The starting design is a minibinder of 89 residues, set against a Dabb family protein from Bacillota, or possibly one domain of it. Its second and third helices lie against a helical stretch of the target, while its tail reaches toward the target's strands. Every structure and every effect on binding described here is a computed prediction, and nothing has been measured.

The target's sequence is: MKIESEVTMTHIVFFKLKESTPENQDQLAAILNKMQGKIDLVHEMEVGKDFLHSDRSFDVALIVRLDKENLDAYQNNALHCACKKEFAPLVDYSKTVDFE

The binder starts as: SSSAEILKLLEGLTKSDLAVIGTYMAYQYPSEVKDEIEATADELLETDDAKEQARLMKKLRDLVMKLIDENGLSADKVKDDIEKVKNMD

Predicted complex (target, then binder):
């Protein structure tokens, strides 16, 4: 009998805002936090606002932990898509990393 | 024509991509239909019925085409906006 294992992954997104202001950081973080505890396939979610504001800084970070097999389901989740609709107009660009 | 190419791009989008991209463009460009785009996108994301989804997708594509025409956006600009939004994961 083959033992099936679930592989947990970490999905990290760094967001750069079109206008990097504390108010816009608060708004983006608030939109992302609408997902907090609301998506059953997500094990953990963390939202962080950058305080350093250096030339190399992004503005907001999202950290999501989930089973690797569920990444597509997370990306297509209705609440995730609704939140993306709300925050996409604020965002200049983002970068991601995905690891086990 | 440019309009035919753009419509083909919009027809290739999933329900979720169309809703997000339509809303993004409504904030990027001035438009008479901004509020209607936002409302239609919200309704589309909330609808589970396939017949209603098809109706709302057609409606939203028509609204986004109106926004595109109002602003004289090229097919290349529309492609760039689609790619930018799809990369916001």
């Amino acid at each position: 009998m083959k033992i099936e294992s679930e592989v947990t992954m970490t999905h990290i997104v760094f967001f750069k805002l079109k206008e990097s202001t504390p108010e816009n950081q608060d708004q983006l973080a608030a939109i992302l936090n609408k997902m907090q505890g609301k998506i059953d396939l997500v094990h953990e979610m963390e939202v962080g606002k950058d305080f350093l504001h250096s030339d190399r800084s992004f503005d907001v970070a999202l950290i999501v932990r989930l089973d690797k097999e569920n990444l597509d389901a997370y990306q297509n989740n209705a609440l995730h898509c609704a939140c993306k609709k709300e925050f996409a107009p604020l965002v200049d660009y983002s970068k991601t990393v995905d690891f086990e | 024509s440019s309009s035919a190419e753009i419509l083909k791009l919009l027809e290739g989008l999933t329900k979720s991509d169309l809703a997000v991209i339509g809303t993004y463009m409504a904030y990027q460009y001035p438009s008479e239909v901004k509020d209607e785009i936002e409302a239609t996108a919200d309704e589309l994301l909330e609808t589970d019925d396939a017949k209603e989804q098809a109706r709302l997708m057609k409606k939203l594509r028509d609204l986004v085409m109106k926004l595109i025409d109002e602003n004289g956006l090229s097919a290349d600009k529309v492609k760039d906006d689609i790619e930018k939004v799809k990369n916001m994961d």

From the binder's second helix, Ser16, Val20, Thr23, Tyr24 and Tyr27 cover the target's Cys81, Lys84, Lys85, Ala88 and Pro89, and Gln28 hydrogen-bonds to target Lys18. From the third, Ala41 and Asp42 meet target Lys85, and Leu45 meets Cys81. The binder's fifth helix and tail form hydrogen bonds involving backbone atoms with the target's His11, Lys84, Asp92 and Ser94. Edits are named by binder position, and each variant is compared with its parent, the best design so far.

We begin with Tyr27→Ser + Glu46→Ala, which leaves predicted binding about the same. In the second helix, serine still touches target Pro89 as the tyrosine did, and binder Tyr24 now reaches that proline too, perhaps compensating for the missing ring. Position 46, in the third helix, has no lasting contact with the target either way.

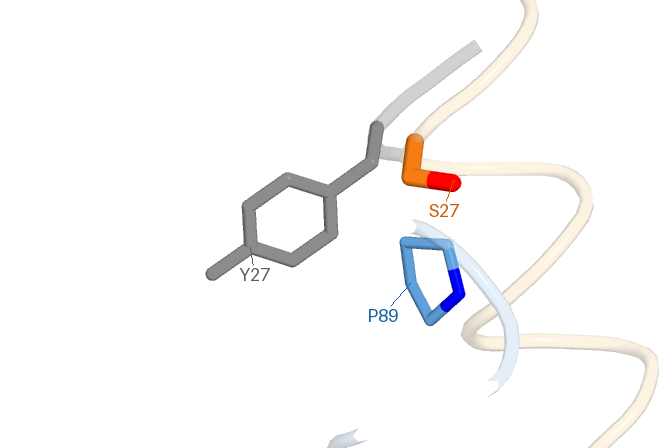
Tyr27→Ser beside target Pro89, with the old side chain in gray, the new one in orange and the target's residues in blue. In every panel, a dashed line is a polar contact in that particular model; a bond that most other predictions lack is treated as absent in the text.

Asp42→Glu is expected to make little difference to affinity. The third-helix aspartate forms a salt bridge with target Lys85, whereas the longer glutamate only grazes it. This particular bridge seems dispensable, at least while the negative charge stays nearby.

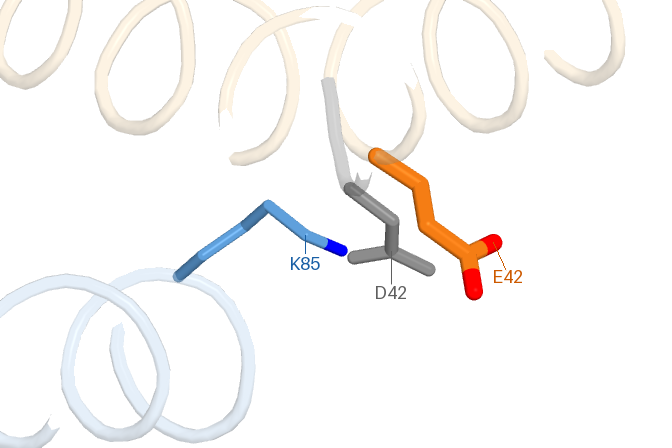
Asp42→Glu beside target Lys85.

With Gln28→Lys + Lys66→Arg, predicted binding again hardly moves. The second-helix glutamine's hydrogen bond to target Lys18 disappears, suggesting that it contributes little. Position 66, in the fourth helix, stays out of the interface.

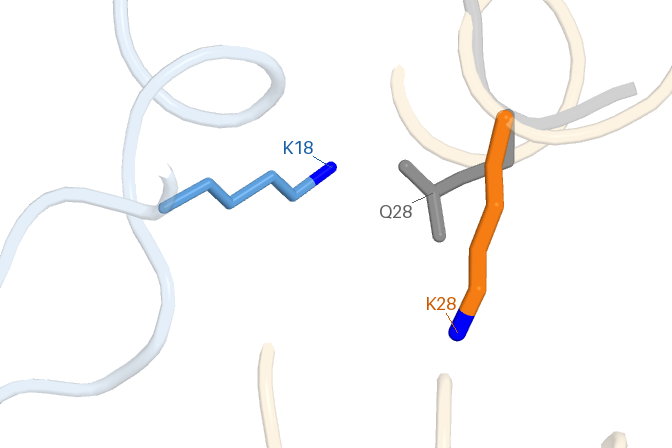
Gln28→Lys with target Lys18.

Ala41→Tyr + Val85→Met is predicted to weaken binding. In the parent, Ala41 rests against target Lys85, and the backbone of Val85, in the fifth helix, hydrogen-bonds to target Lys84. The variant cannot be placed reliably on the target. Crowding by the large ring is plausible, but either edit could be responsible.

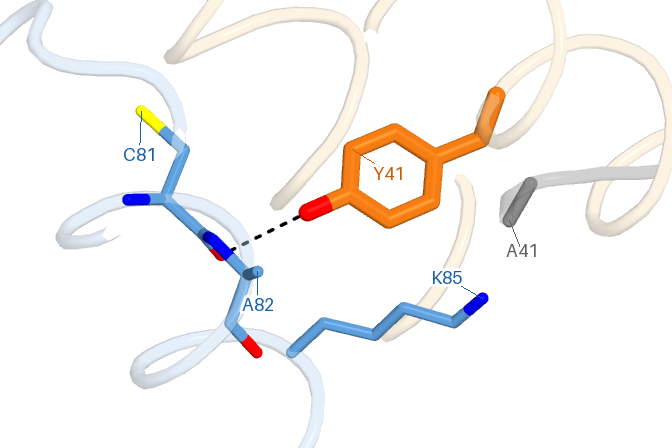
Ala41→Tyr among target Cys81, Ala82 and Lys85.

Val85→Glu + Met88→Phe is expected to reduce affinity. The tail's Met88 normally lies against target Ala88 and Val91, with its backbone bonded to target Lys84, as is that of binder Val85. A rigid ring may fit less well than flexible methionine, but the variant's placement is uncertain and the edits cannot be separated.

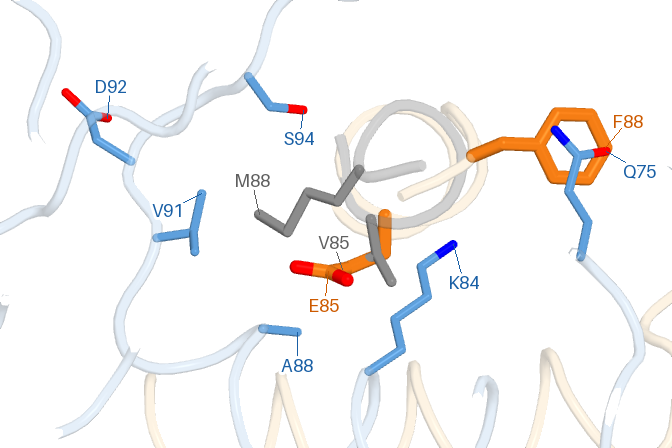
Val85→Glu + Met88→Phe laid onto the parent's pose, with target Gln75, Lys84, Ala88, Val91, Asp92 and Ser94.

The variant Tyr24→Met + Ala41→Leu is predicted to bind worse. It replaces the second-helix ring that covers target Ala88 and enlarges the residue facing target Lys85. No dependable arrangement of the complex emerges, so we cannot tell which change matters.

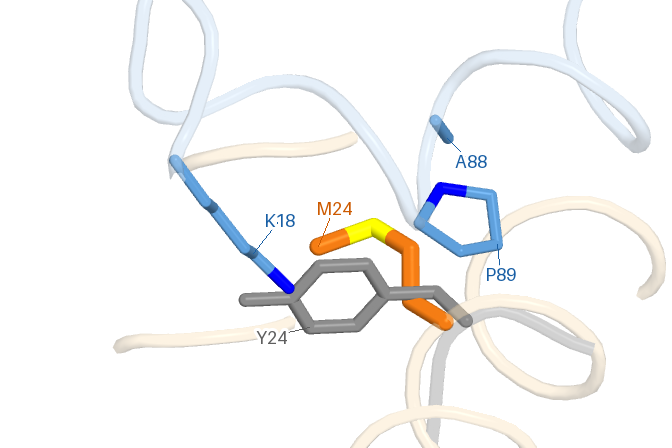
Tyr24→Met laid onto the parent's pose, with target Lys18, Ala88 and Pro89.

Next is Gln28→Gly, which is predicted to strengthen binding greatly. The hydrogen bond to target Lys18 goes, and glycine makes no lasting contact in its place. Lysine also gave up that bond, without benefit, so having no side chain may relieve crowding or let the second helix settle differently. The contacts alone do not explain the gain. This variant becomes the parent.

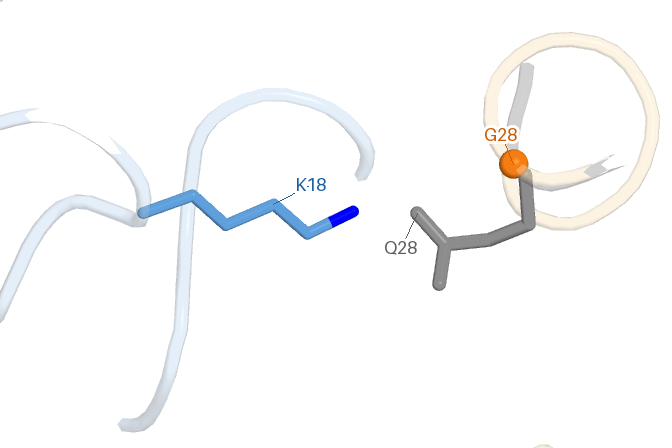
Gln28→Gly with target Lys18.

On this parent, Ala41→Val is expected to reduce affinity. Valine still meets target Lys85, but binder Leu45 loses touch with that lysine, and binder Asp89 with target Thr96. With the edit made alone, we can infer that the third helix has little room here for extra bulk, which also fits the tyrosine and leucine variants.

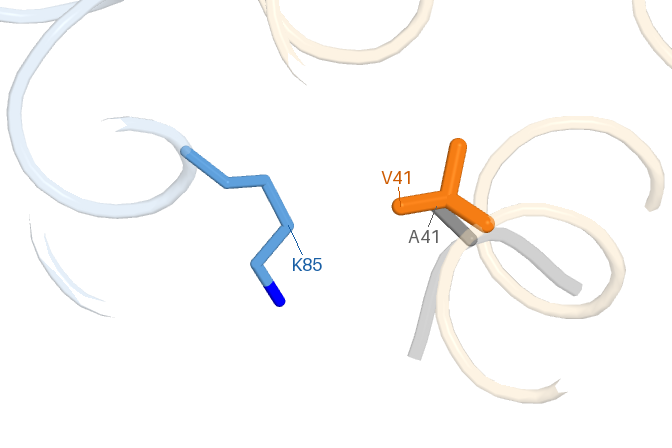
Ala41→Val against target Lys85.

Val85→Ala + Asp89→Tyr is predicted to bind far worse. In the current parent, the tail's Asp89 hydrogen-bonds to target His11, Gln75 and His80, and nestles against Val13 and Thr96. Tyrosine keeps a backbone bond to His11 but leans instead on target His80 and Lys84, while Ala85 loses the backbone bond to that lysine. Binder Lys84 also gives up a salt bridge to target Asp92. New contacts from binder Thr23 and Tyr24 apparently do not make up for the disturbance.

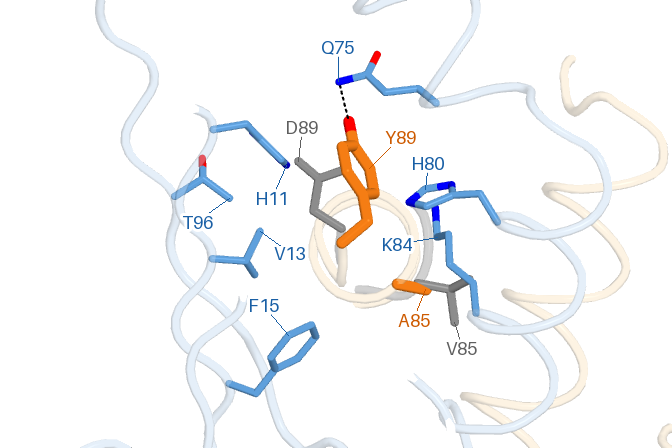
Val85→Ala + Asp89→Tyr with target His11, Val13, Phe15, Gln75, His80, Lys84 and Thr96.

For Tyr27→Arg + Asp89→Arg, the prediction is weaker binding. Arg27 still touches target Pro89, but brings a positive charge close to target Lys85, which binder Ala41 no longer contacts. Arg89 has backbone bonds to target His11 and Gln75 but lacks the aspartate's close fit. Charge repulsion and a looser tail could each contribute.

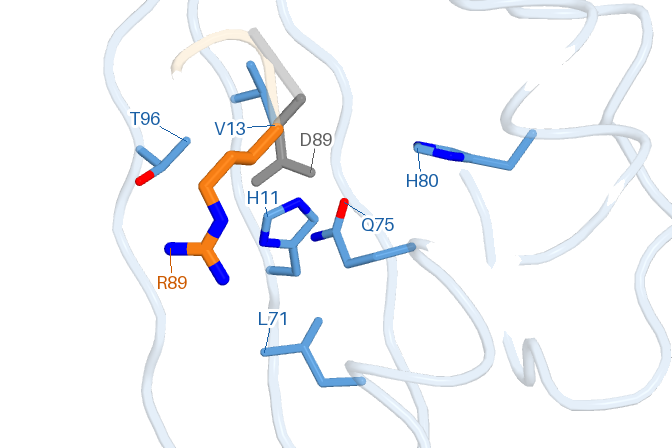
Asp89→Arg with target His11, Val13, Leu71, Gln75, His80 and Thr96.

Asp42→Glu + Asn87→Gly leaves expected affinity essentially unchanged. Glutamate again gives up the salt bridge to target Lys85, and binder Asp89 slips off target Thr96. In the fifth helix, Gly87 retains the hydrogen bond to target Ser94, which makes sense because that bond uses the binder's backbone.

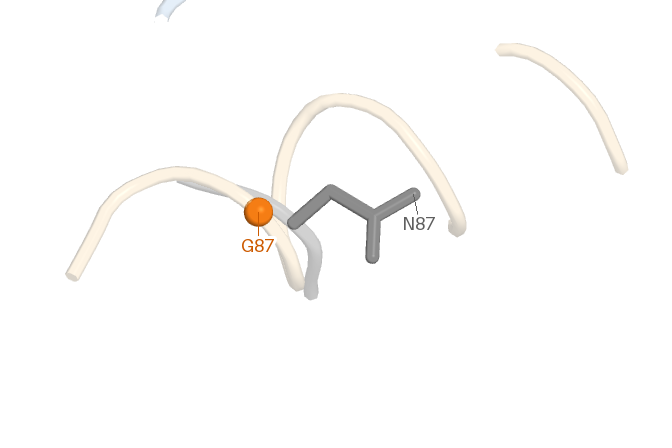
Asn87→Gly, with no target residue close enough to be drawn.

Val20→Asp + Met88→Phe is predicted to weaken binding sharply. The second helix's Val20 lies against target Lys84 and Lys85. An acid might seem a natural partner, but lysines also have long hydrocarbon stems, which suit a nonpolar neighbour. This remains an inference, since the variant has no trustworthy placement and also replaces the methionine beside target Ala88 and Val91.

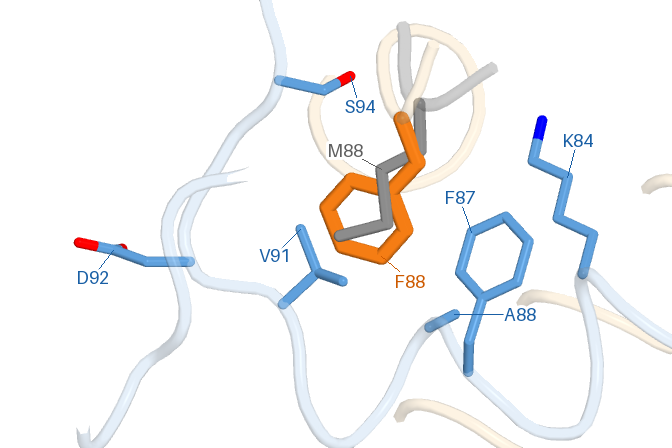
Met88→Phe laid onto the parent's pose, with target Lys84, Phe87, Ala88, Val91, Asp92 and Ser94.

Val20→Leu + Leu45→Val is expected to reduce affinity greatly. Both edits keep nonpolar character, but one adds bulk against the target's lysines, and the other shortens the third-helix residue that spans target Cys81, Ala82 and Lys85. Shape may therefore matter as much as chemistry, though the complex is too uncertain to show what gives way.

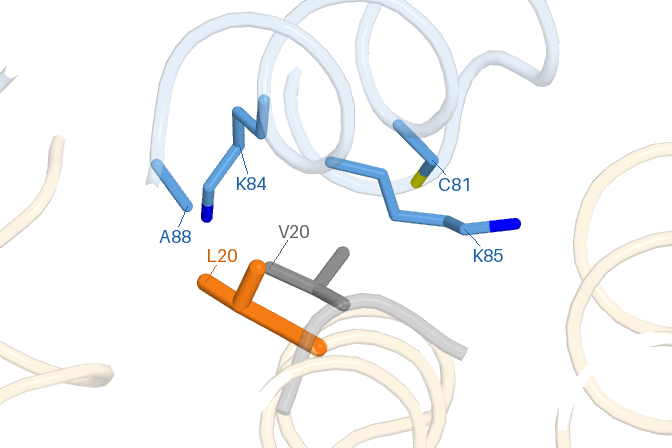
Val20→Leu with target Cys81, Lys84, Lys85 and Ala88.

Glu38→Asp + Asp89→Asn is predicted to strengthen binding. In the third helix, Glu38 only brushes target Lys85, whereas the shorter aspartate forms a salt bridge with it, and binder Thr23 gains a hydrogen bond to the same lysine. Asn89 trades the aspartate's network for a backbone bond to target His11. Better pairing around Lys85 is a plausible cause, though neither edit is tested alone. Both carry forward into the new parent.

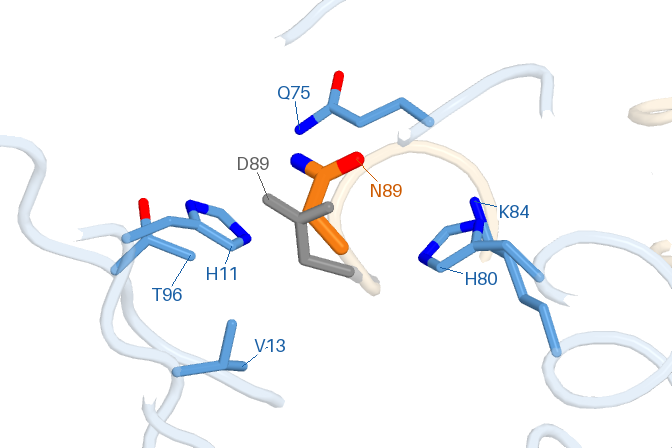
Asp89→Asn with target His11, Val13, Gln75, His80, Lys84 and Thr96.

Now Ile6→Val + Tyr27→Ser is predicted to bind much worse. Position 6, in the first helix, stays clear of the target, and Ser27 still touches target Pro89, so the contacts offer no explanation. The same serine was tolerated earlier, with a different companion edit. The ring may matter more in this parent, or trimming Ile6 may unsettle the binder's fold.

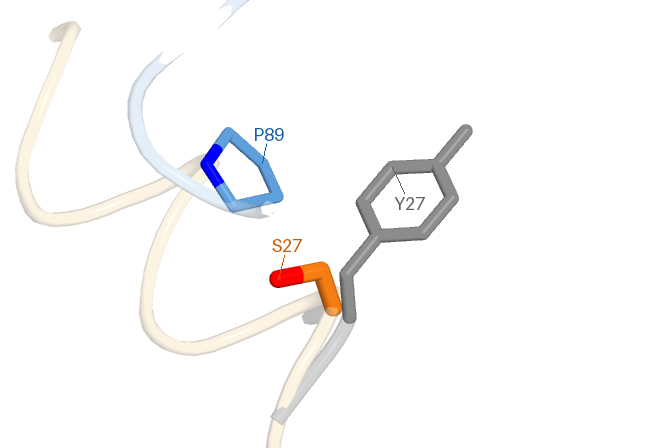
Tyr27→Ser beside target Pro89.

Lys58→Arg has no appreciable effect on predicted binding. This fourth-helix position keeps its charge and stays outside the interface. Elsewhere, binder Lys84 gains a hydrogen bond to the backbone of target Asp92, to no evident advantage.

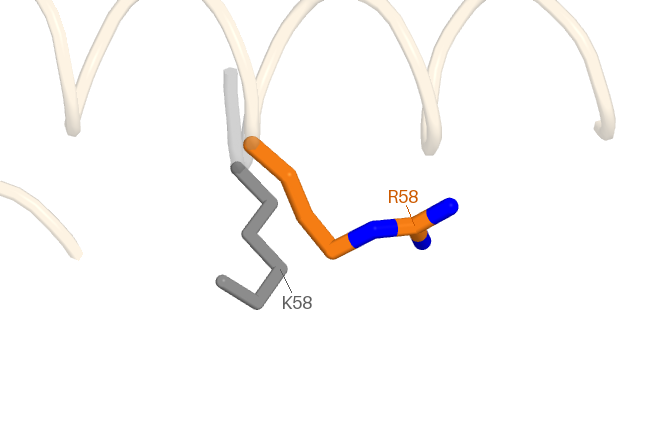
Lys58→Arg, with no target residue close enough to be drawn.

With Tyr24→Phe + Asn89→His, expected affinity falls steeply. Phe24 still covers target Ala88. His89 replaces the asparagine's backbone bond with contacts against target His11 and Thr96 and hydrogen bonds to Gln75 and His80, so the tail actually looks more engaged. The contacts do not account for the loss, which could come from the missing hydroxyl or the bulkier end of the tail.

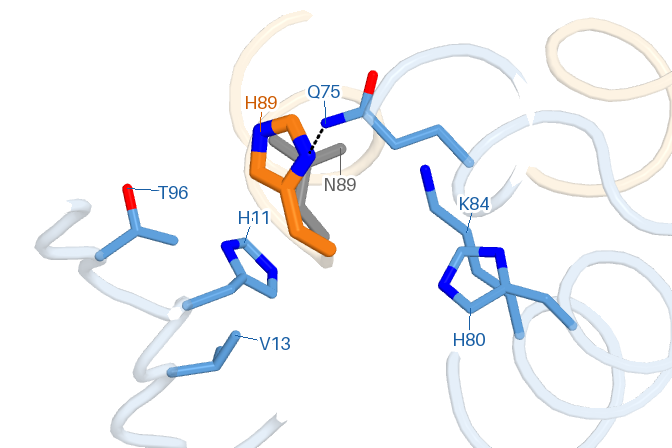
Asn89→His with target His11, Val13, Gln75, His80, Lys84 and Thr96.

Ala41→Gly + Glu46→Ala is expected to enhance affinity. Glycine scarcely meets target Lys85, where alanine rested against it, and binder Asp38 adds a backbone hydrogen bond to that lysine. Removing the methyl group may give the lysine room, consistent with the larger residues tried here. Ala46 remains away from the target, but a contribution from it cannot be excluded. Both edits pass into the parent.

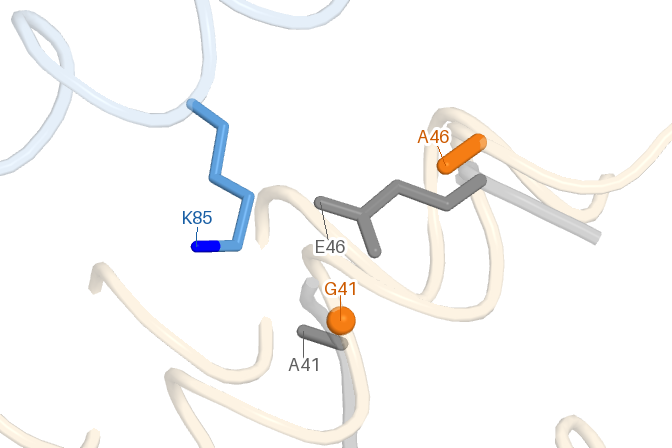
Ala41→Gly + Glu46→Ala with target Lys85.

Val20→Tyr is predicted to weaken binding substantially. The ring keeps the valine's contacts with target Lys84 and Lys85 and extends to Cys81. But binder Ser16 loses contact with that cysteine, and binder Val85 loses its backbone bond to target Lys84. The larger side chain probably wedges its neighbours away from the target.

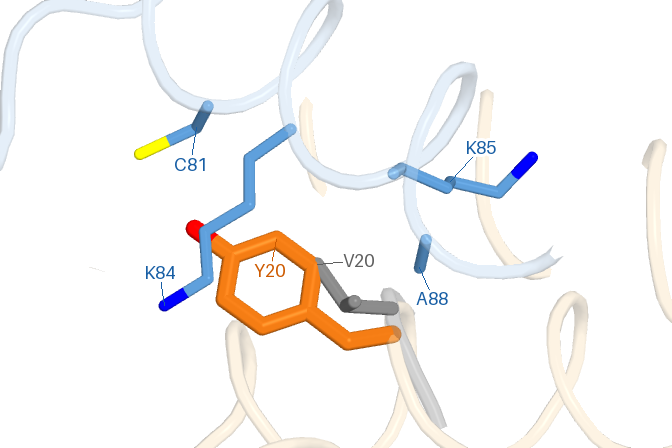
Val20→Tyr with target Cys81, Lys84, Lys85 and Ala88.

The best design overall therefore carries Gln28→Gly + Glu38→Asp + Ala41→Gly + Glu46→Ala + Asp89→Asn. It is predicted to bind far better than the starting design, with a confidently modelled interface.

Its sequence is: SSSAEILKLLEGLTKSDLAVIGTYMAYGYPSEVKDEIDATGDELLATDDAKEQARLMKKLRDLVMKLIDENGLSADKVKDDIEKVKNMN

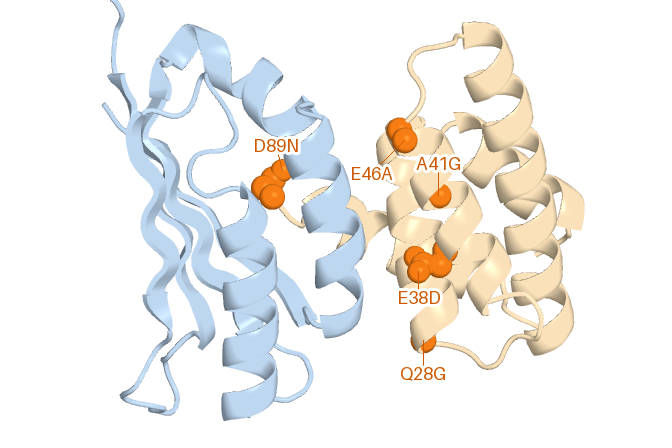
The whole final complex, with the target in pale blue, the binder in pale orange and the side chains that differ from the start as orange spheres.

So what does this target want? The predictions favor a close fit around its Lys85, with acidic partners at binder positions 38 and 42, a hydrogen bond from Thr23, and nonpolar support from Val20 and Leu45. Small residues do best at positions 28 and 41, both glycine in the final design, although only the glycine at 28 is tested alone. Binder Ser16 covers target Cys81, and Tyr24 and Tyr27 cover Ala88 and Pro89. Keeping both tyrosines is the cautious choice, though their replacements always come with another edit.

Toward the tail, the predictions favor preserving the backbone bonds from binder Val85 and Met88 to target Lys84, and from position 87 to target Ser94. Flexible Met88 lies against target Ala88 and Val91, and binder Lys84 pairs with target Asp92. Compact aspartate or asparagine appears to suit position 89, which keeps no steady contact in the final model.

The predictions argue against extra bulk at positions 20 and 41. More tentatively, because the evidence comes from paired edits, they also disfavor an acid at 20, a positive charge near target Lys85, a ring at 88 and large side chains at 89.